Designing a nanobody against a bacterial plasmid stabilization system protein

The nanobody covers a surface built from two helices, the loop joining them and a neighboring strand, where hydrophobic side chains lie among charged ones, mostly acidic. This surface belongs to our target, a bacterial plasmid stabilization system protein.

Target sequence: MAYAIEYSPDAVEHLDAMSARDQRRVLDSVERQLSHEPRVETRNRKPMRPNPLAPWELRIGDLRVYYDVMDAPEAVVQVLAVGIMRRNRIWIGGVEFEL

Starting nanobody: QVQLVESGGGLVQPGGSLRLSCVASGFTFSSERYVFMGWFRQAPGKEREGLSRIRVGGSGLTSYSDSVKGRFTISRDNAKNTVYLQMNSLKPEDTAVYYCARADRFSRDAPGYDYWGQGTQVTVSS

Folding the sequences together gives this model.
């Protein structure tokens, strides 16, 4: 079953702040890795413990995509945030998260 | 080579609706993974303002400025190589020349767009 991909207003703003190269890395990887079986854990798709970002994380090198999966009313992956990992810290929309 | 032609502008009363079309030639939406189309407007004496953006060659990615969110809807028909702007609840301050534009990256502001249409006039007045 294929999932449609949607981006939240916050995720759109995060993409705006990225270079064209990093935008392409996000768009390609999200389509390739999240259109099918977005809840199947892989090296790059990880479930997350409860947190303010999202229930799932997609890893793209130093980039991180935070998403949720909806099956009803339609199959949709909702991209909630996009960030970058630097020295074990996540930067999302200019806000630092410590790991 | 790349050409963008807007249509559908005109005179409308406050509260009315218009649908703008932007027909693209010189490229095909479905073959362009990283092409984004945007709607802009410019009123006399003001800077060109970005209104809405859409990715045409991939999964849905749209965005709206706060000034039009909830009133305007961007859409595409890739079979017709056309982007639309449905404008509802029009106000006198929406009076402007409306432009369609193409960028090769996701960009909010006019400098990020390399290809522009000639524009179509929208006038909202009593």
């Amino acid at each position: 079953m294929a999932y449609a991909i949607e981006y939240s207003p916050d995720a759109v703003e995060h993409l705006d702040a990225m270079s064209a190269r990093d935008q392409r890395r996000v768009l390609d990887s999200v389509e390739r890795q999240l259109s099918h079986e977005p809840r199947v854990e892989t090296r790059n798709r990880k479930p997350m413990r409860p947190n303010p970002l999202a229930p799932w994380e997609l890893r793209i090198g130093d980039l991180r995509v935070y998403y949720d999966v909806m099956d009803a009313p339609e199959a949709v992956v909702q991209v909630l945030a996009v960030g970058i990992m630097r020295r074990n810290r996540i930067w999302i929309g200019g806000v630092e998260f410590e790991l | 080579q790349v050409q963008l032609v807007e249509s559908g502008g005109g005179l409308v009363q406050p509260g009315g609706s218009l649908r703008l079309s932007c027909v693209a030639s010189g490229f095909t939406f479905s073959s362009e993974r990283y092409v984004f189309m945007g709607w802009f407007r410019q009123a006399p004496g003001k800077e060109r303002e970005g209104l809405s953006r859409i990715r045409v060659g991939g999964s849905g990615l749209t965005s709206y400025s706060d000034s039009v969110k909830g009133r305007f809807t961007i859409s595409r028909d890739n079979a017709k190589n056309t982007v639309y702007l449905q404008m509802n609840s029009l106000k006198p301050e929406d009076t402007a020349v409306y432009y369609c534009a193409r960028a090769d990256r996701f960009s909010r502001d006019a400098p990020g767009y390399d290809y522009w249409g000639q524009g179509t006039q929208v006038t909202v007045s009593s």

All structures and binding effects here are computed predictions, and experiments might show something different. Numbering is sequential along each chain, with no antibody scheme, and residues belong to the nanobody unless labeled as the target's. Each variant is built on and compared with the baseline, the best design so far.

1. Y34D+R55Y. In CDR1, Y34 lies against target R24 and D28, hydrogen bonding to the latter. In CDR2, R55 touches target L27 and forms a salt bridge with target E31. The variant scores far below the baseline and has no reliable binding position. Adding an acid and removing a base probably suits this acidic patch poorly.

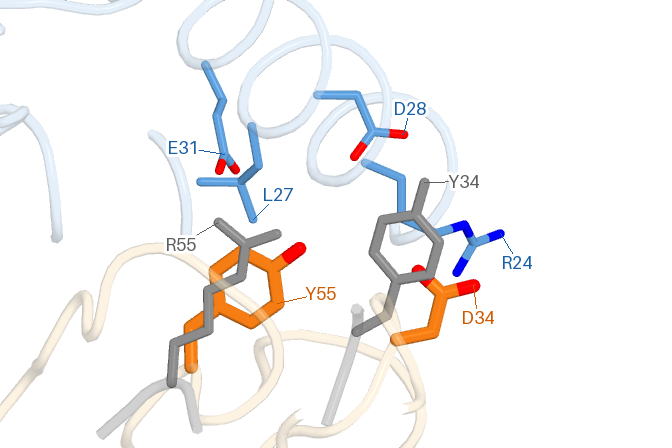
Y34D+R55Y near target R24, L27, D28 and E31, with old side chains gray, new ones orange and target residues blue. These views use one predicted model apiece and draw its polar contacts as dashes; the text goes by what most predictions agree on, which may be fewer bonds.

2. Y34H+S107R. The tyrosine facing target R24 and D28 changes along with S107 in CDR3, which grazes target D16. The predicted loss is large. With the nanobody's placement uncertain, contacts cannot tell us which mutation is responsible.

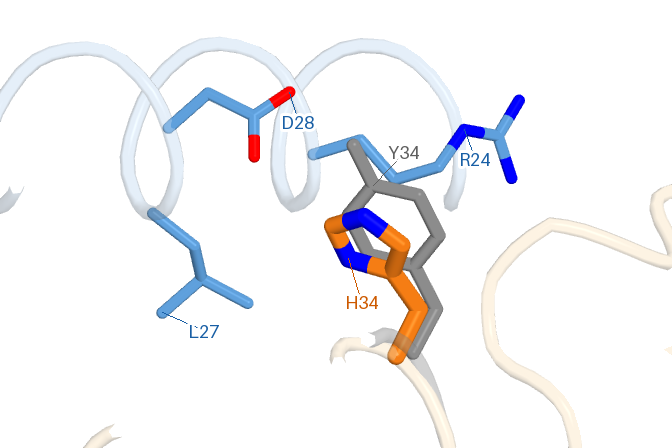
Y34H, overlaid on the baseline pose, near target R24, L27 and D28.

3. R55I+F106H. R55 reaches target L27 and E31, while F106 in CDR3 covers target V12, L15 and D16 and hydrogen bonds through its backbone to target Q23. This pair badly underperforms in silico, and no dependable complex emerges. The more polar histidine may be a poor partner for valine and leucine.

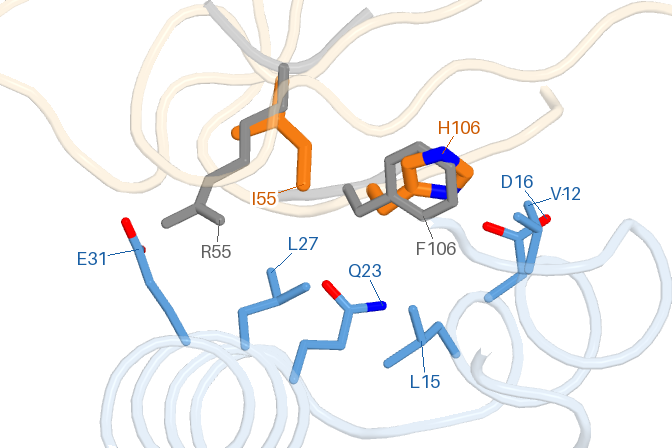
R55I+F106H with target V12, L15, D16, L27 and E31.

4. Y34R+R105K. Y34 bonds to target D28, and R105 in CDR3 rests on target A20 and hydrogen bonds to the backbone of target M18. The result scores far below the baseline. Its docking is unresolved, but since lysine preserves the charge at 105, losing the ring at 34 is a plausible cause.

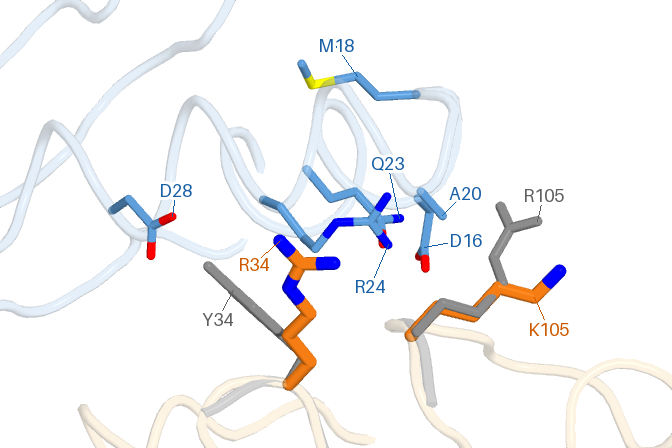
Y34R+R105K, overlaid on the baseline pose, near target M18, A20, R24 and D28.

5. R33H+G60P. R33 in CDR1 forms salt bridges with target D28 and E31, and G60 in CDR2 skims target I5 and Y7 on the strand. A predicted loss follows. P60 still only skims the strand, H33 makes no lasting contact, and Y34 lets go of target D28. Histidine probably lacks the reach and charge to engage the acids.

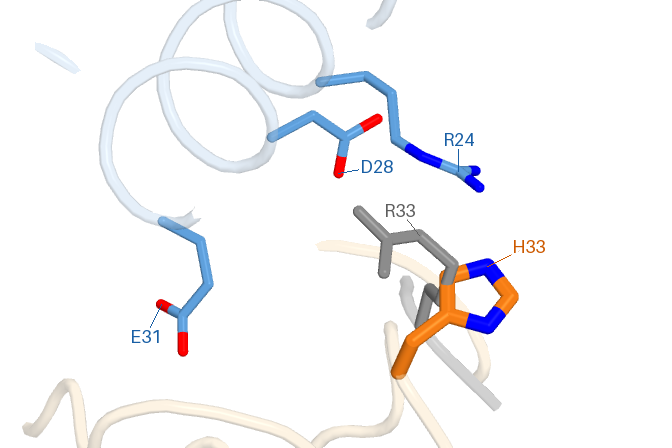
R33H beside target R24, D28 and E31.

6. R33N+R55K. Both arginines pair with target E31, and R33 also with target D28. The variant is inferior by the score. Neither replacement holds a steady contact, although F36 in CDR1 gains one with target L27. Positive charge at 55 is apparently not enough to maintain this network.

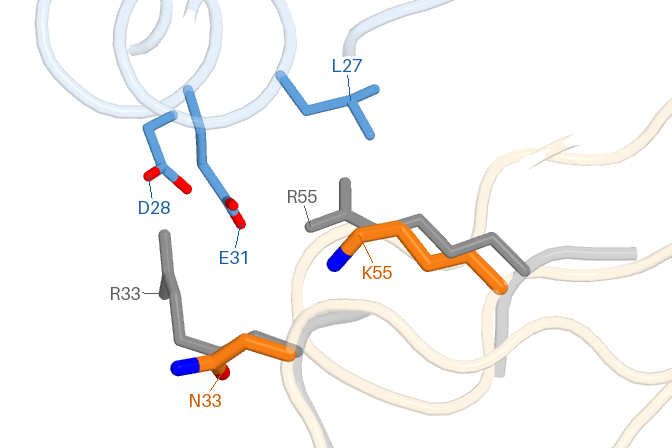
R33N+R55K near target L27, D28 and E31.

7. G58S+F106L. G58 in CDR2 brushes target E31, and F106 covers target V12, L15 and D16. The variant scores above the baseline, and both mutations carry forward. S58 takes over from S59 in hydrogen bonding to target E31, L106 keeps the phenylalanine's contacts, and L61 in CDR2 gains target V12. Either the new bond or a better hydrophobic fit could explain the result.

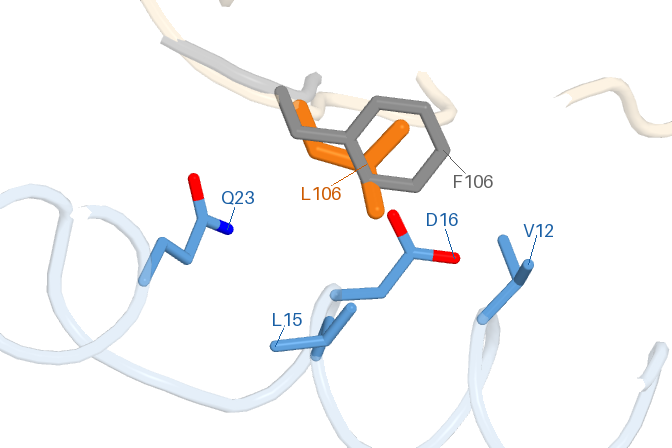
F106L among target V12, L15, D16 and Q23.

8. L61F+R105F. L61 sits against target Y7 and V12, and R105 meets the target loop at M18 and the adjoining A20. This brings a large predicted loss. F61 adds target L15, but L106 loses target V12, and F105 keeps target A20 without the hydrogen bond. The ring at 61 may disturb the neighboring packing.

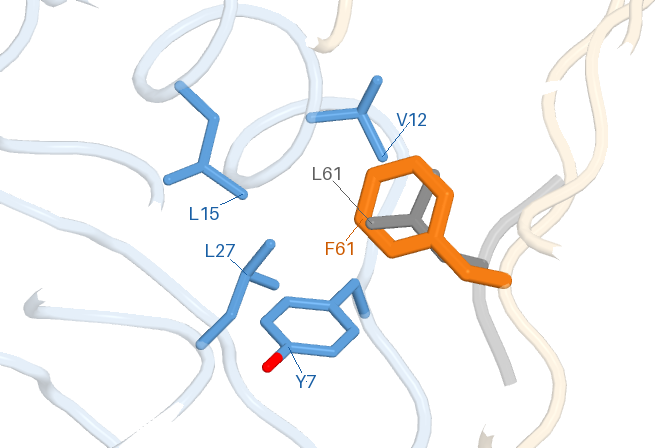
L61F with target Y7, V12, L15 and L27.

9. Y34D+S58R. The old side chains hydrogen bond to target D28 and E31, respectively. The pair underperforms in silico. D34 forms a salt bridge with target R24, and R58 with target D28 and E31. However, the nanobody shifts, separating R33 and R55 from target E31 and CDR2's R53 from target D16. The new salt bridges seem not to repay those broken.

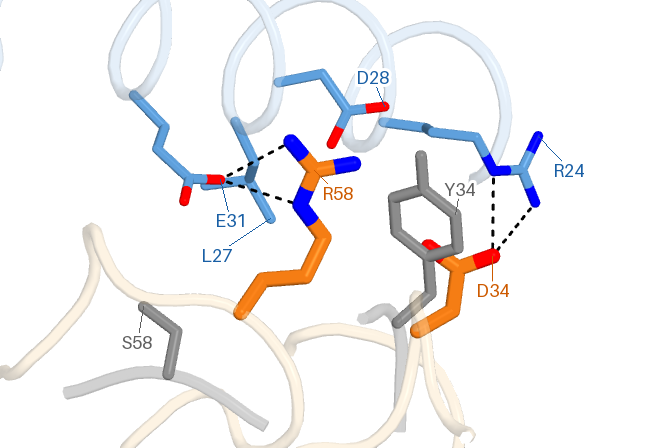
Y34D+S58R near target R24, L27, D28 and E31.

10. Y34D+F36I. Y34 lies on target R24 and D28, while F36 lightly touches target L27. By the score, the variant is far inferior, and it cannot be placed with confidence. Removing both rings may leave CDR1 with too little surface against this helix.

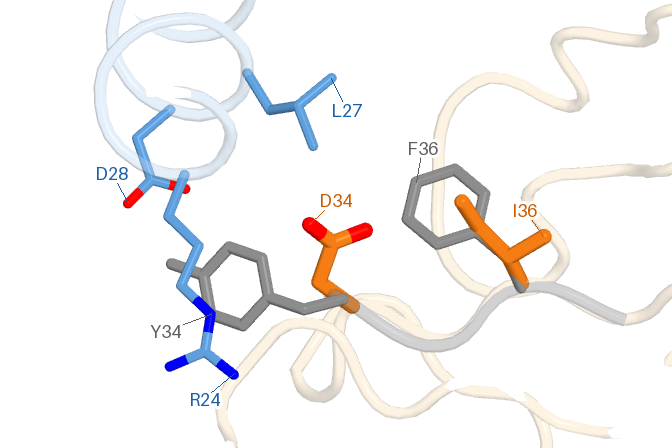
Y34D+F36I, overlaid on the baseline pose, beside target R24, L27 and D28.

11. S58G+L106G. S58 bonds to target E31, and L106 covers target V12, L15 and D16. The predicted loss is large, with no trustworthy docking. Because the starting design accommodates glycine at 58, stripping the hydrophobic side chain from 106 is the likelier cause.

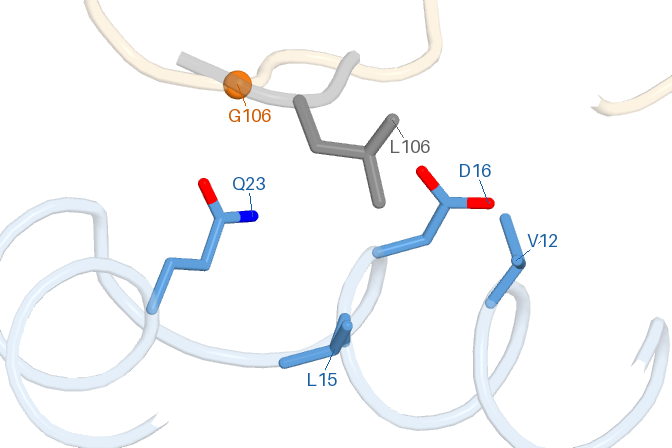
L106G, overlaid on the baseline pose, with target V12, L15, D16 and Q23.

12. Y34H+R105I. Y34 contacts target R24 and D28, and R105 contacts target M18 and A20. The variant scores far below the baseline. Two hydrogen-bonding side chains change together, but no reliable structure shows whether that is the reason.

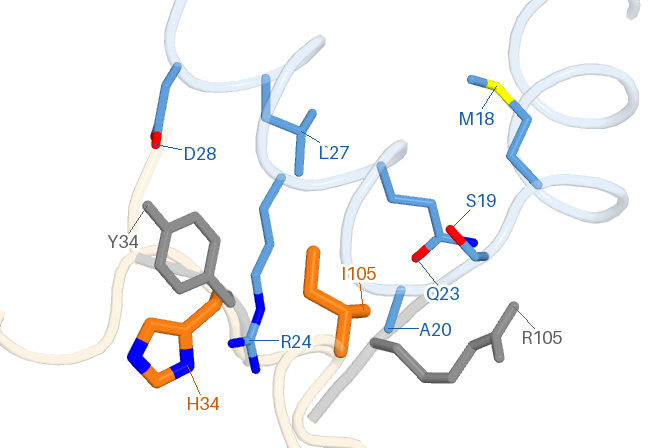
Y34H+R105I, overlaid on the baseline pose, near target M18, A20, R24 and D28.

13. G60I+L61F. G60 shares a backbone hydrogen bond with target Y7, and L61 leans on target Y7 and V12. The combination is inferior by the score. I60 loses that bond and only grazes target I5. F61 again reaches target L15 while L106 loses target V12, which may reflect crowding.

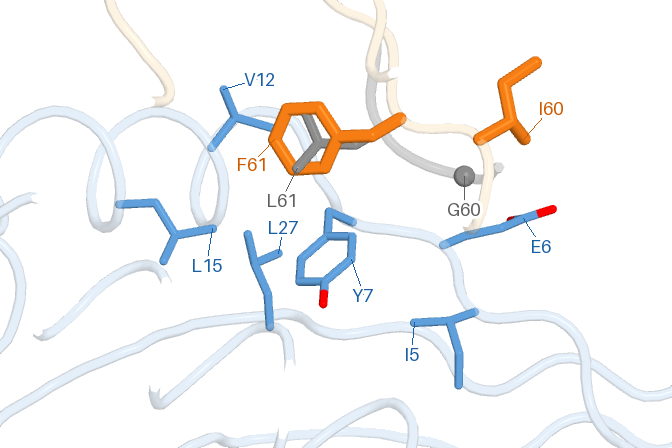
G60I+L61F beside target I5, Y7, V12 and L15.

14. Y34Q+R105V. These positions supply hydrogen bonds to target D28 and the backbone of target M18. The variant heavily underperforms in silico. Both new residues make only glancing contacts, and the nanobody shifts, breaking the same salt bridges as in variant 9. Reduced packing may be what lets it slide.

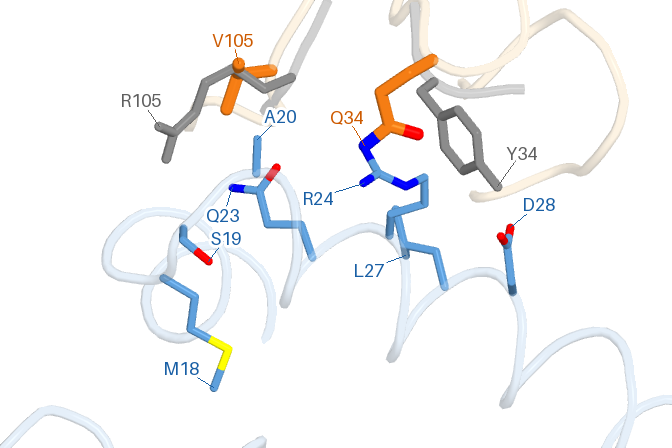
Y34Q+R105V with target A20, Q23, R24, L27 and D28.

15. L61F+R105G. L61 touches target Y7 and V12, and R105 target M18 and A20. A large predicted loss results. G105 has no stable contact, and F61 trades target V12 for L27 as the nanobody moves. T62 gains hydrogen bonds to the backbone of target I5, but these apparently fail to offset the salt bridges that R33 and R53 lose.

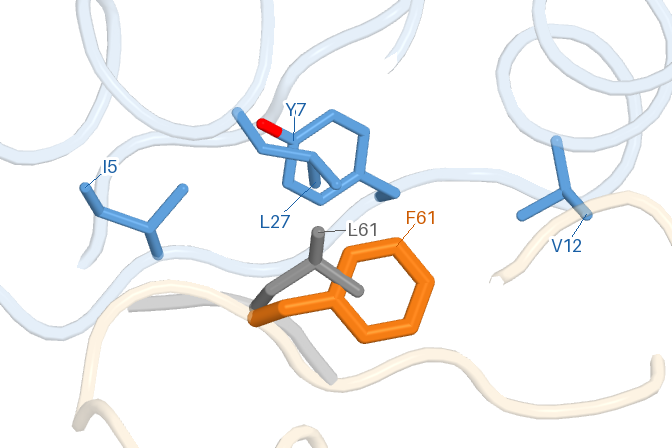
L61F near target I5, Y7, V12 and L27, with the old binder overlaid on the new pose.

16. Y34H+G60I. Y34 rests on target R24 and D28, and G60 bonds to the backbone of target Y7. This variant outperforms the baseline in silico and replaces it. H34 keeps the tyrosine's contacts, including the hydrogen bond, and adds target L27, while I60 only brushes the strand. Target E31 loses R33 and S58 but regains S59. The smaller ring may fit the helix better, yet each mutation also appears in losing pairs, so context seems to matter.

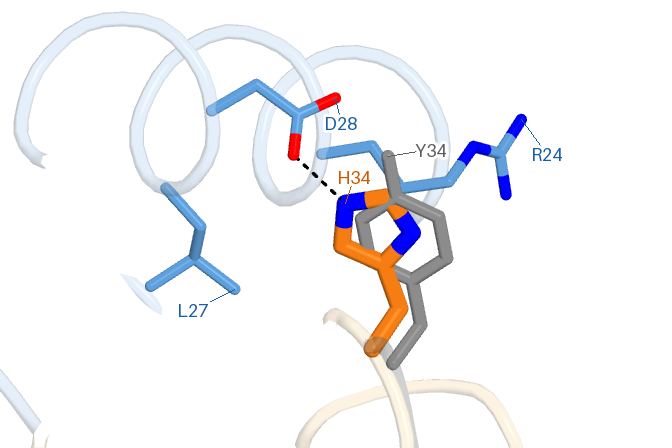
Y34H beside target R24, L27 and D28.

17. S31D+R105I. S31 in CDR1 has no persistent contact, whereas R105 engages target M18 and A20. The variant is far inferior by the score, and its position is uncertain. An extra acid near the target's acidic helix may be unfavorable, though no contacts confirm this.

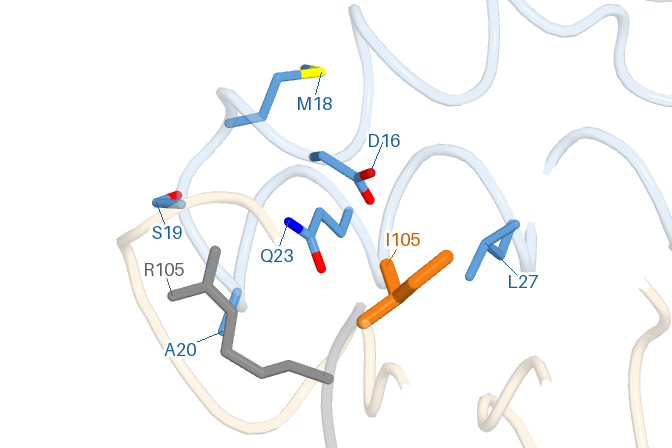
R105I near target D16, M18, A20, Q23 and L27.

18. R55L+R105I. R55 touches target L27 and pairs with target E31, and R105 bonds to the backbone of target M18. The variant scores about level with the baseline, which stays. L55 keeps target L27, I105 lies on target A20 and Q23, R33 regains target E31, and I60 forms a backbone hydrogen bond with target I5. These contacts may compensate for the arginines' lost polar bonds.

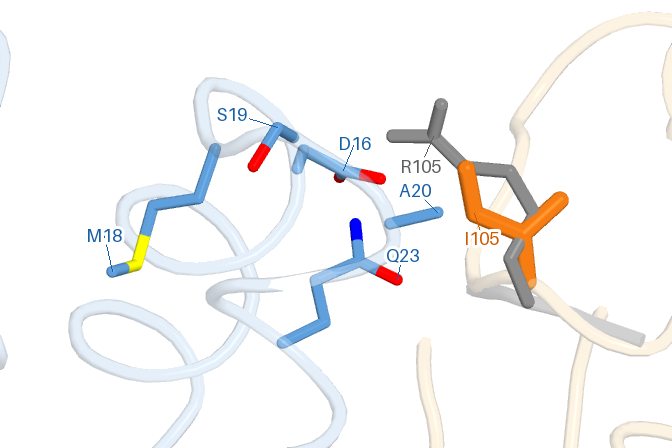
R105I with target D16, M18, S19, A20 and Q23.

The best design is variant 16, which carries Y34H+G58S+G60I+F106L and scores far above the start.

Final nanobody: QVQLVESGGGLVQPGGSLRLSCVASGFTFSSERHVFMGWFRQAPGKEREGLSRIRVGSSILTSYSDSVKGRFTISRDNAKNTVYLQMNSLKPEDTAVYYCARADRLSRDAPGYDYWGQGTQVTVSS

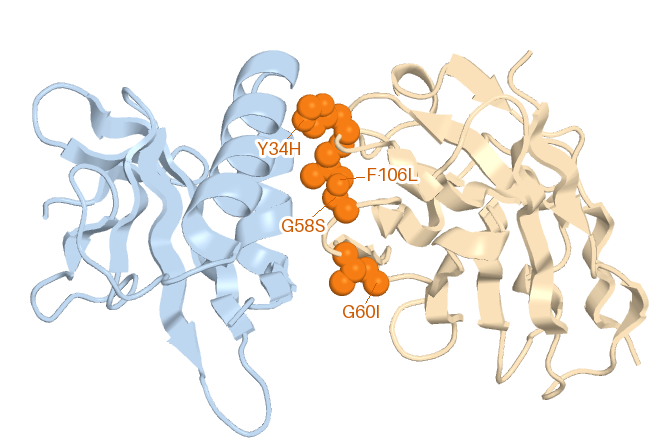
The final complex, with the target pale blue, the nanobody pale orange and side chains that differ from the start as orange spheres.

Against this target, the predictions favor medium-sized hydrophobic side chains flanked by positive charge. Leucines at 61 and 106 cover target Y7, V12 and L15. A ring that can hydrogen bond at 34, histidine or tyrosine, suits target R24 and D28, with F36 nearby on target L27. Around them, R33 pairs with target D28, R55 with target E31, and R53 and R108 with target D16. A serine at 58 or 59 also bonds to target E31, and R105 holds the backbone of target M18.

The predictions disfavor variants that remove the ring at 34, shorten R33, add acids to CDR1, place phenylalanine at 61, or put histidine or glycine at 106. Replacing R55 or R105 usually accompanies a predicted loss, although leucine and isoleucine there are tolerated together. All mutations come in pairs, so these preferences for single positions remain inferences.